# A nanobody at the surface of a bacterial ferredoxin

The starting design is a nanobody (VHH) that meets a bacterial ferredoxin with all three CDR loops and part of its framework.

Target: MKEIPPPLPESISVAQQRMVEQLGVRHIRRHVLLCCDQTKPKCCDKQRSLIAWEYLKNRLEDLGLTGQGGVYRTKANCLRVCLGGPIAVVYPEGAWYAACDPPVLERIIQQHLIGGRVVSEHLIHLHPLPDQTAGRQGA

Starting design: EVKLVESGGGLVQPGGSLRLSCAASGSLSDFLFLGWYRQTPGKQRDLVADISKKGNTHYGDSVKGRFTISRDNTKNTVYLQMNSLKPEDTAVYYCYGVQPLLLLYWGQGTQVTVSS

Structure prediction before any mutation:
């Protein structure tokens, strides 16, 4: 280790733990990241990406899927796949999706985020992260 | 055990109406939302409509304006009122519901046939 940053105040650390609990981080089953609000709108124009983001955010909230529901969402400035956007990725399946306008997002929500089945339409690539809960104990 | 049971399917002429019911074995408040899918042979299941615990509704584009989803918490039942039916609405209609932690429950399906 090169340098250890100063510790956070205890009051901030406690507040962070309350936020983790309130956001339902410990209950996440699937996590969708959407490329939107881009500084450089290469994958698609910024307005189109913001329309997609607002749809995703509001739809998940309306369905009660965020928080304790098991779906987490993150706005990403860029996912590096800068063509055919809006681009989304869903974990843990590692499914990368193109052209994620509201109709495509609805299918991803229903079939993948809820149902656990990857949507083959608009799928760019599928690469699950290695299983980190099986046999990786201190080795 | 959570169980969803559909009823109200059948044969109807074009332009006609049907009302589907989905009765839950427990309280509807146990679900984040409930809804309807339909499937025609050789095609993927299509979202028809869903309704959240708060009463927010959403419809598939092909049924918007013709179908209405509603819920009756006292009867633990979700309804799908289908008006102005077309031959392309012919499908097996499935009720489904989602509980926290993405616990997904399906009914067995009910056939709707629209033909002259």

The binder's CDR1 sets Phe33 against a hydrophobic patch formed by target Leu63, Leu65 and Ile114. CDR2 faces the target's polar helical residues Arg59, Asp62, Glu106 and Gln110, while CDR3 follows the target loop around Gly69. Numbering is sequential along each chain, without an antibody scheme. All structures and binding outcomes here are computed predictions, not measurements. Each design is compared with its parent, the best design so far.

## 1. H58P

His58 in CDR2 hydrogen-bonds to target Tyr55 and Arg59 and rests against Arg59 and Glu106. With proline here, predicted binding is greatly reduced. No reliable pose emerges, plausibly because proline removes these contacts and constrains the backbone.

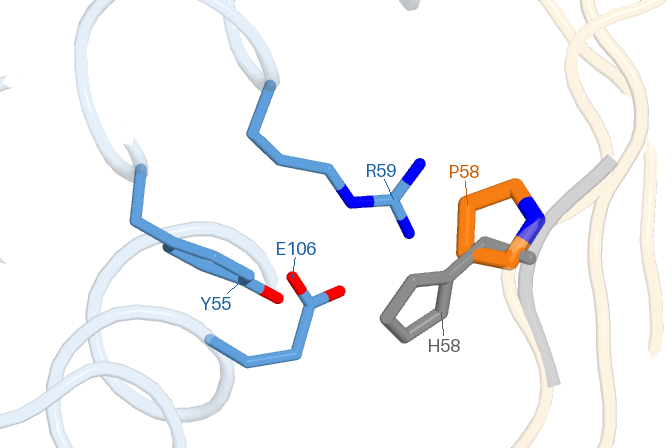
H58P overlaid on the parent's pose, with the old side chain gray, the new one orange and target Tyr55, Arg59 and Glu106 blue. In every panel, a dashed line is a polar contact in that particular model; the text goes by what most predictions agree on, which may be fewer bonds.

## 2. L32G, N56D, P100L and L102F

Binder Leu32 touches target Gly64, and binder Asn56 hydrogen-bonds to target Asp62. In CDR3, Pro100 grazes target Gln68 and Gly69, while Leu102 lies against target Arg29, Gly70 and Val71. The combination ranks far worse. Its placement is uncertain, and no single mutation can be blamed.

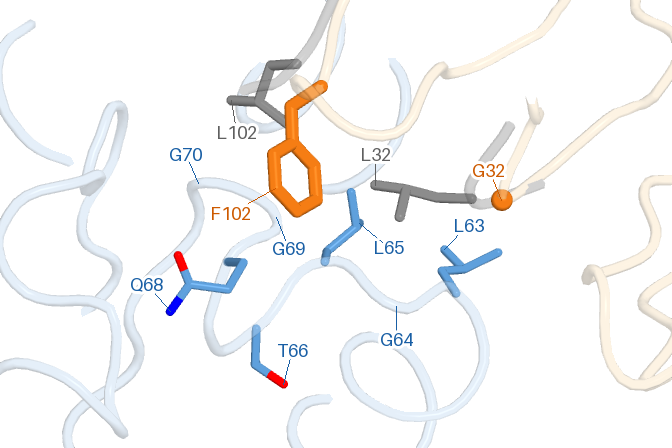
L102F and L32G on the parent's pose, near target Gly64, Leu65 and Gly70.

## 3. L102G

Besides its side-chain packing, binder Leu102 makes a backbone hydrogen bond to target Gly69. Glycine is predicted to destabilize the complex severely. The model finds no dependable pose; lost packing and a looser loop are likely causes.

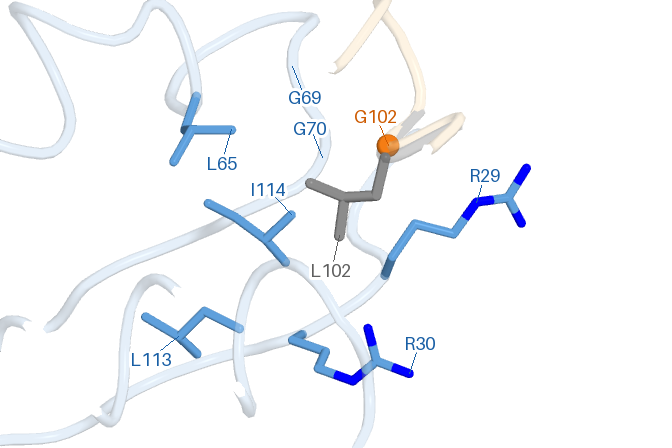
L102G on the parent's pose, near target Arg29, Arg30 and Gly69.

## 4. D50S

Asp50 in CDR2 forms a salt bridge with target Arg59 and a hydrogen bond with Gln110, but lies near the target's like-charged Glu106. Predicted affinity falls sharply with serine, leaving the pose unresolved. Serine may be too short to maintain either favorable interaction.

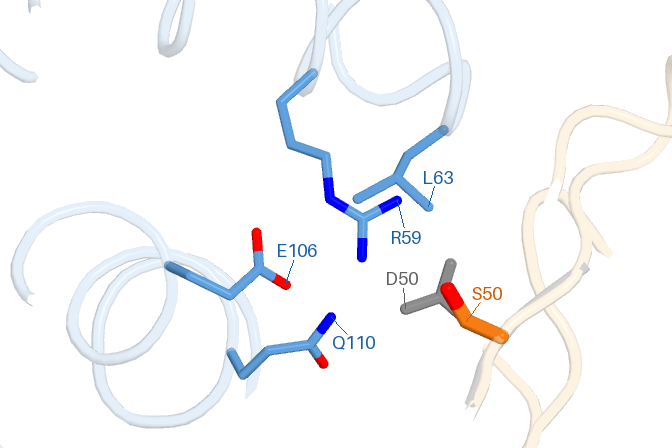
D50S on the parent's pose, near target Arg59, Glu106 and Gln110.

## 5. N56K

Asn56 in CDR2 touches and hydrogen-bonds to target Asp62. Lysine improves predicted binding, and this design becomes the parent. The new side chain forms a salt bridge with Asp62, suggesting that a complementary charge serves better here than a neutral amide.

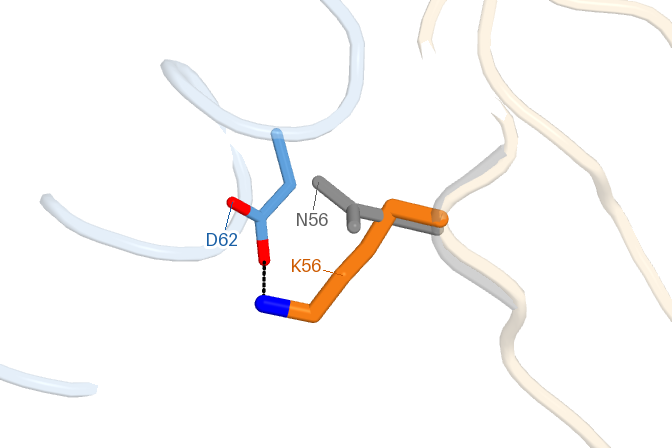
N56K beside target Asp62.

## 6. L101E

Leu101 in CDR3 leans on target His27 and shares a backbone hydrogen bond with target Gly69. Glutamate is expected to enhance affinity and is carried forward with N56K.

Glu101 keeps those contacts and adds others to the target: a hydrogen bond to His27, a salt bridge with Arg29 and a backbone bond to Gln68. Matching this basic patch apparently outweighs the packing lost by binder Tyr37, Leu47 and Leu104.

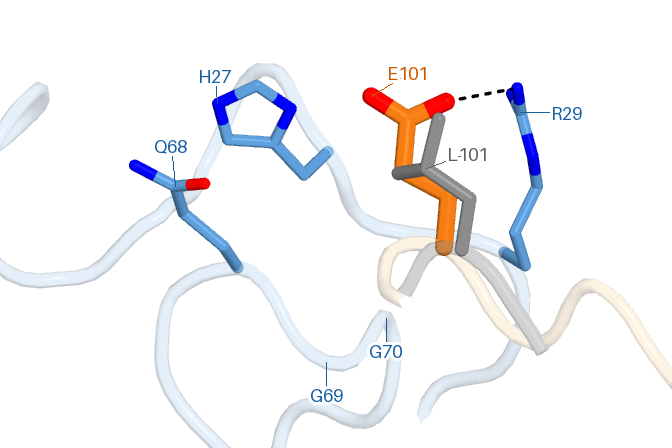
L101E among target His27, Arg29, Gln68 and Gly69.

## 7. P100R

Pro100 in CDR3 now rests against target Gln68. The arginine design ranks far worse and cannot be placed reliably. Proline may help shape the loop in this parent, though the contacts offer no firm explanation.

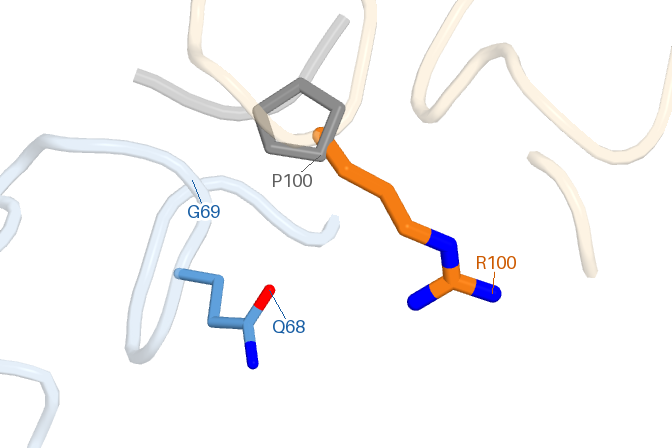
P100R on the parent's pose, near target Gln68 and Gly69.

## 8. L32Q, Y96F, V98I and P100K

Binder Leu32 and Pro100 touch target Gly69 and Gln68, respectively. In CDR3, Tyr96 only brushes target Gln110, and Val98 skims target Leu65 and Ile114. Together, the mutations greatly reduce predicted binding. With no trustworthy pose, their separate effects remain unknown.

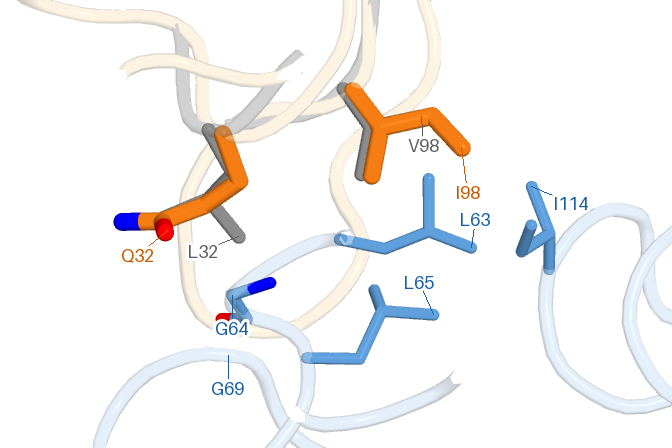
V98I and L32Q on the parent's pose, near target Leu65, Gly69 and Ile114.

## 9. D50N

Binder Asp50 still pairs with target Arg59 and hydrogen-bonds to target Gln110. With asparagine, its neutral counterpart, predicted affinity falls steeply. Asn50 keeps the Gln110 bond but loses the salt bridge, and binder Tyr37 loses its own bond to Gln110. In this parent, those losses seem to outweigh any relief of repulsion from target Glu106.

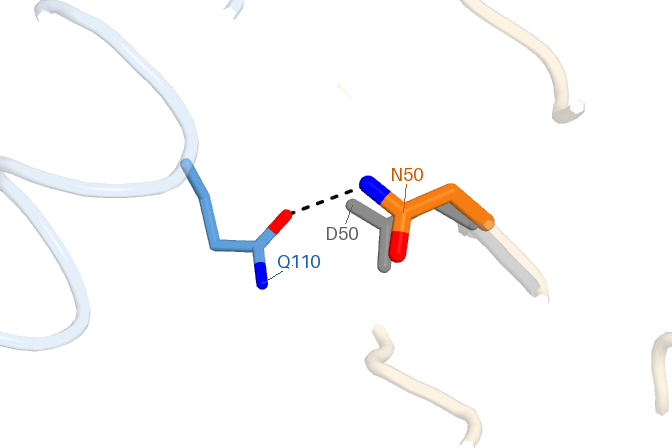
D50N beside target Gln110, with the parent overlaid on the new pose.

## 10. L102W

Binder Leu102 nestles among target Arg29, Arg30, Gly70 and Val71. Tryptophan is predicted to destabilize the complex strongly. No convincing pose results, perhaps because the indole is too bulky for this site.

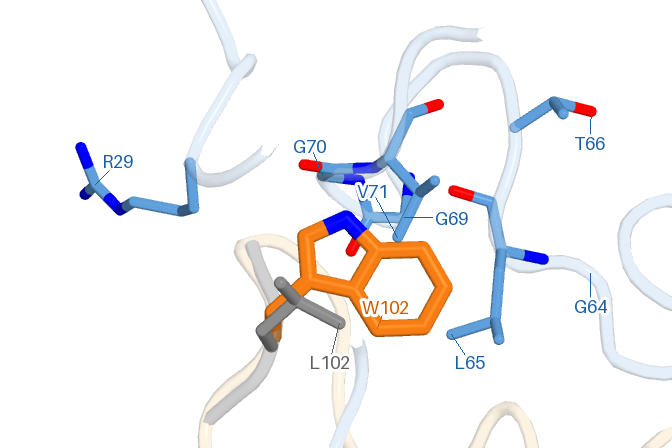
L102W on the parent's pose, near target Arg29, Gly70 and Val71.

## 11. L32F

Leu32 in CDR1 contacts target Gly69. Phenylalanine ranks far worse, and the binding geometry is uncertain. A rigid ring may fit poorly against the target's loop backbone.

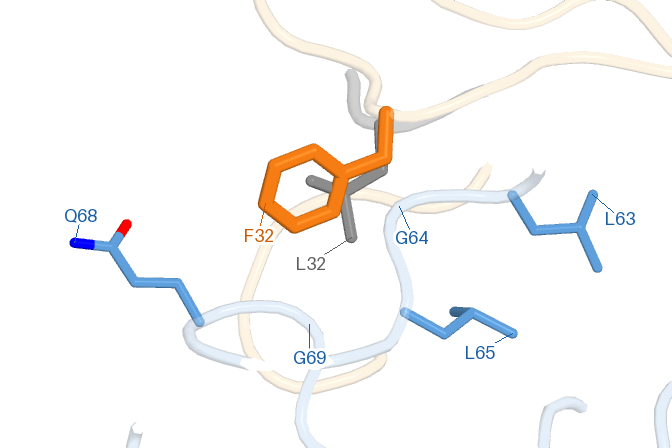
L32F near target Gly64, Gln68 and Gly69.

## 12. F33I, D50N, H58Y and P100R

Binder Phe33 covers target Leu63, Leu65 and Ile114. In CDR2, Asp50 pairs with target Arg59, and His58 touches target Arg59 and Glu106. Binder Pro100 meets target Gln68. Predicted binding is greatly improved, and all four mutations pass into the new parent.

Ile33 retains the two target leucines, Asn50 bonds to target Gln110, Tyr58 lies against target Glu106 and Gln110, and Arg100 keeps the Gln68 contact. Elsewhere, binder Gln44 gains a hydrogen bond to target Arg117, binder Lys54 gains one to the backbone of target Glu61, and binder Ser52 reaches target Leu63. The binder gives up Tyr37's bond to target Gln110 and Lys56's salt bridge.

D50N and P100R each rank far worse alone, so context matters. F33I and H58Y may let the binder settle into a position less dependent on charge pairing with Arg59, but neither is tested separately.

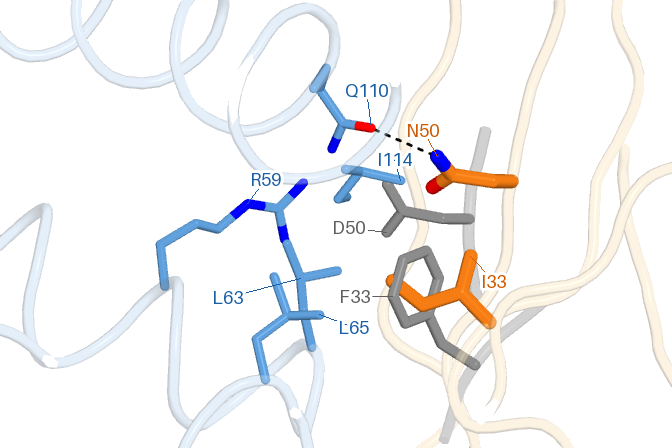
F33I and D50N among target Arg59, Leu63, Leu65, Gln110 and Ile114.

## 13. I33V

Ile33 in CDR1 spans target Leu63 and Leu65. Shortening it to valine is expected to reduce affinity. Val33 reaches only Leu63, and binder Thr57 loses its backbone hydrogen bond to target Arg59. The missing carbon probably leaves the hydrophobic patch underfilled.

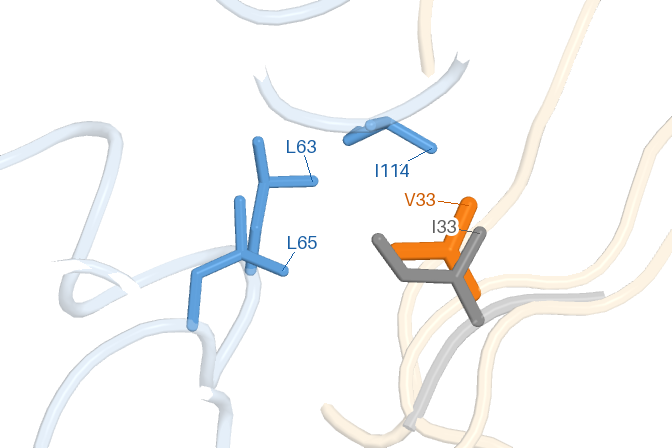
I33V beside target Leu63, Leu65 and Ile114.

## 14. L102V

Binder Leu102 retains its contacts with target Arg29, Arg30, Gly70 and Val71. Predicted affinity falls sharply with valine, and no clear pose is found. The shorter, beta-branched side chain probably cannot reach as deeply.

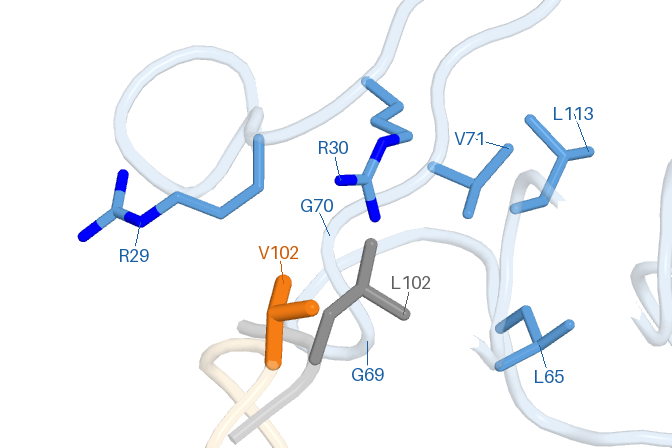
L102V on the parent's pose, near target Arg29, Arg30 and Val71.

## 15. L102S

Serine replaces the same binder leucine, whose backbone bonds to target Gly69. The design ranks far worse and lacks a reliable placement. A small polar group is presumably a poor substitute for leucine's nonpolar packing.

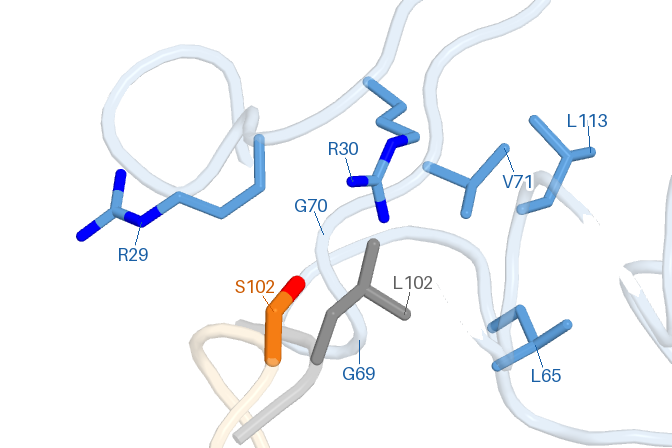
L102S on the parent's pose, near target Arg29, Gly69 and Val71.

## 16. I33P, N50D, R100P and E101Y

Binder Ile33 touches target Leu63 and Leu65, and binder Asn50 bonds to target Gln110. In CDR3, Arg100 meets target Gln68, and Glu101 engages target His27 and Arg29. Predicted binding is greatly reduced.

Binder Asp50 and Lys56 regain their salt bridges, and Tyr101 hydrogen-bonds to target Gln68 instead of His27. However, Pro33 loses target Leu65, Pro100 only grazes the target loop, and binder Gln44 and Ser52 lose hydrogen bonds. Restored charge pairs apparently cannot offset a poorer fit, although no mutation's share is isolated.

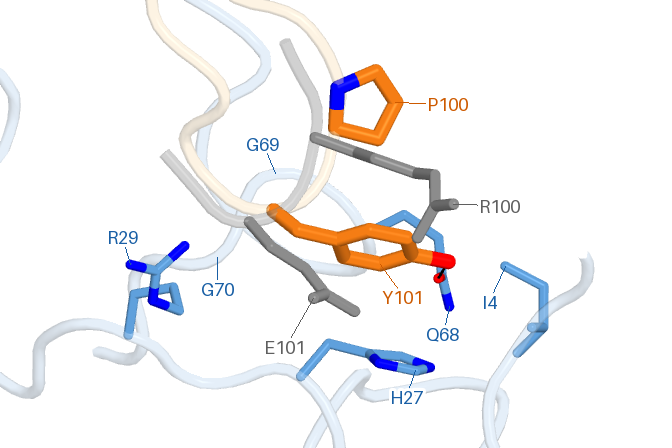
E101Y and R100P near target His27, Arg29 and Gln68.

## What the target asks of a binder

Design 12 is the best overall and ranks far better than the start, with a confidently modeled interface. It carries F33I, D50N, N56K, H58Y, P100R and L101E.

Final design: EVKLVESGGGLVQPGGSLRLSCAASGSLSDFLILGWYRQTPGKQRDLVANISKKGKTYYGDSVKGRFTISRDNTKNTVYLQMNSLKPEDTAVYYCYGVQRELLLYWGQGTQVTVSS

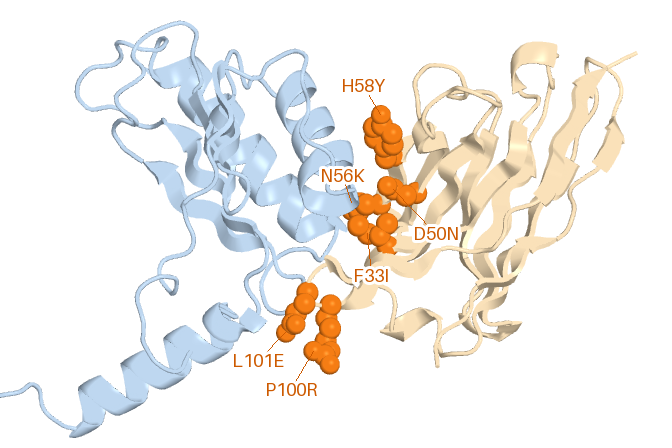
The final complex, with the target pale blue, the binder pale orange and the mutated side chains as orange spheres.

In CDR3, the predictions favor Leu102 against target Arg29, Arg30, Gly70 and Val71, and an acidic Glu101 facing target His27 and Arg29. Both make backbone bonds to the target's Gly69 loop. In CDR1, they favor a hydrophobic residue at position 33 long enough to reach target Leu63 and Leu65.

In CDR2, they favor lysine at 56 near target Asp62 and a ring at 58 near target Glu106. Binder position 50 prefers aspartate when changed alone; Asn50, like Arg100, ranks well only in the combination that includes Ile33 and Tyr58.

The predictions argue against shrinking or enlarging binder Leu102, placing phenylalanine at 32 or proline at 58, and shortening Ile33. Overall, they favor a close fit across the loops over the preservation of any one salt bridge.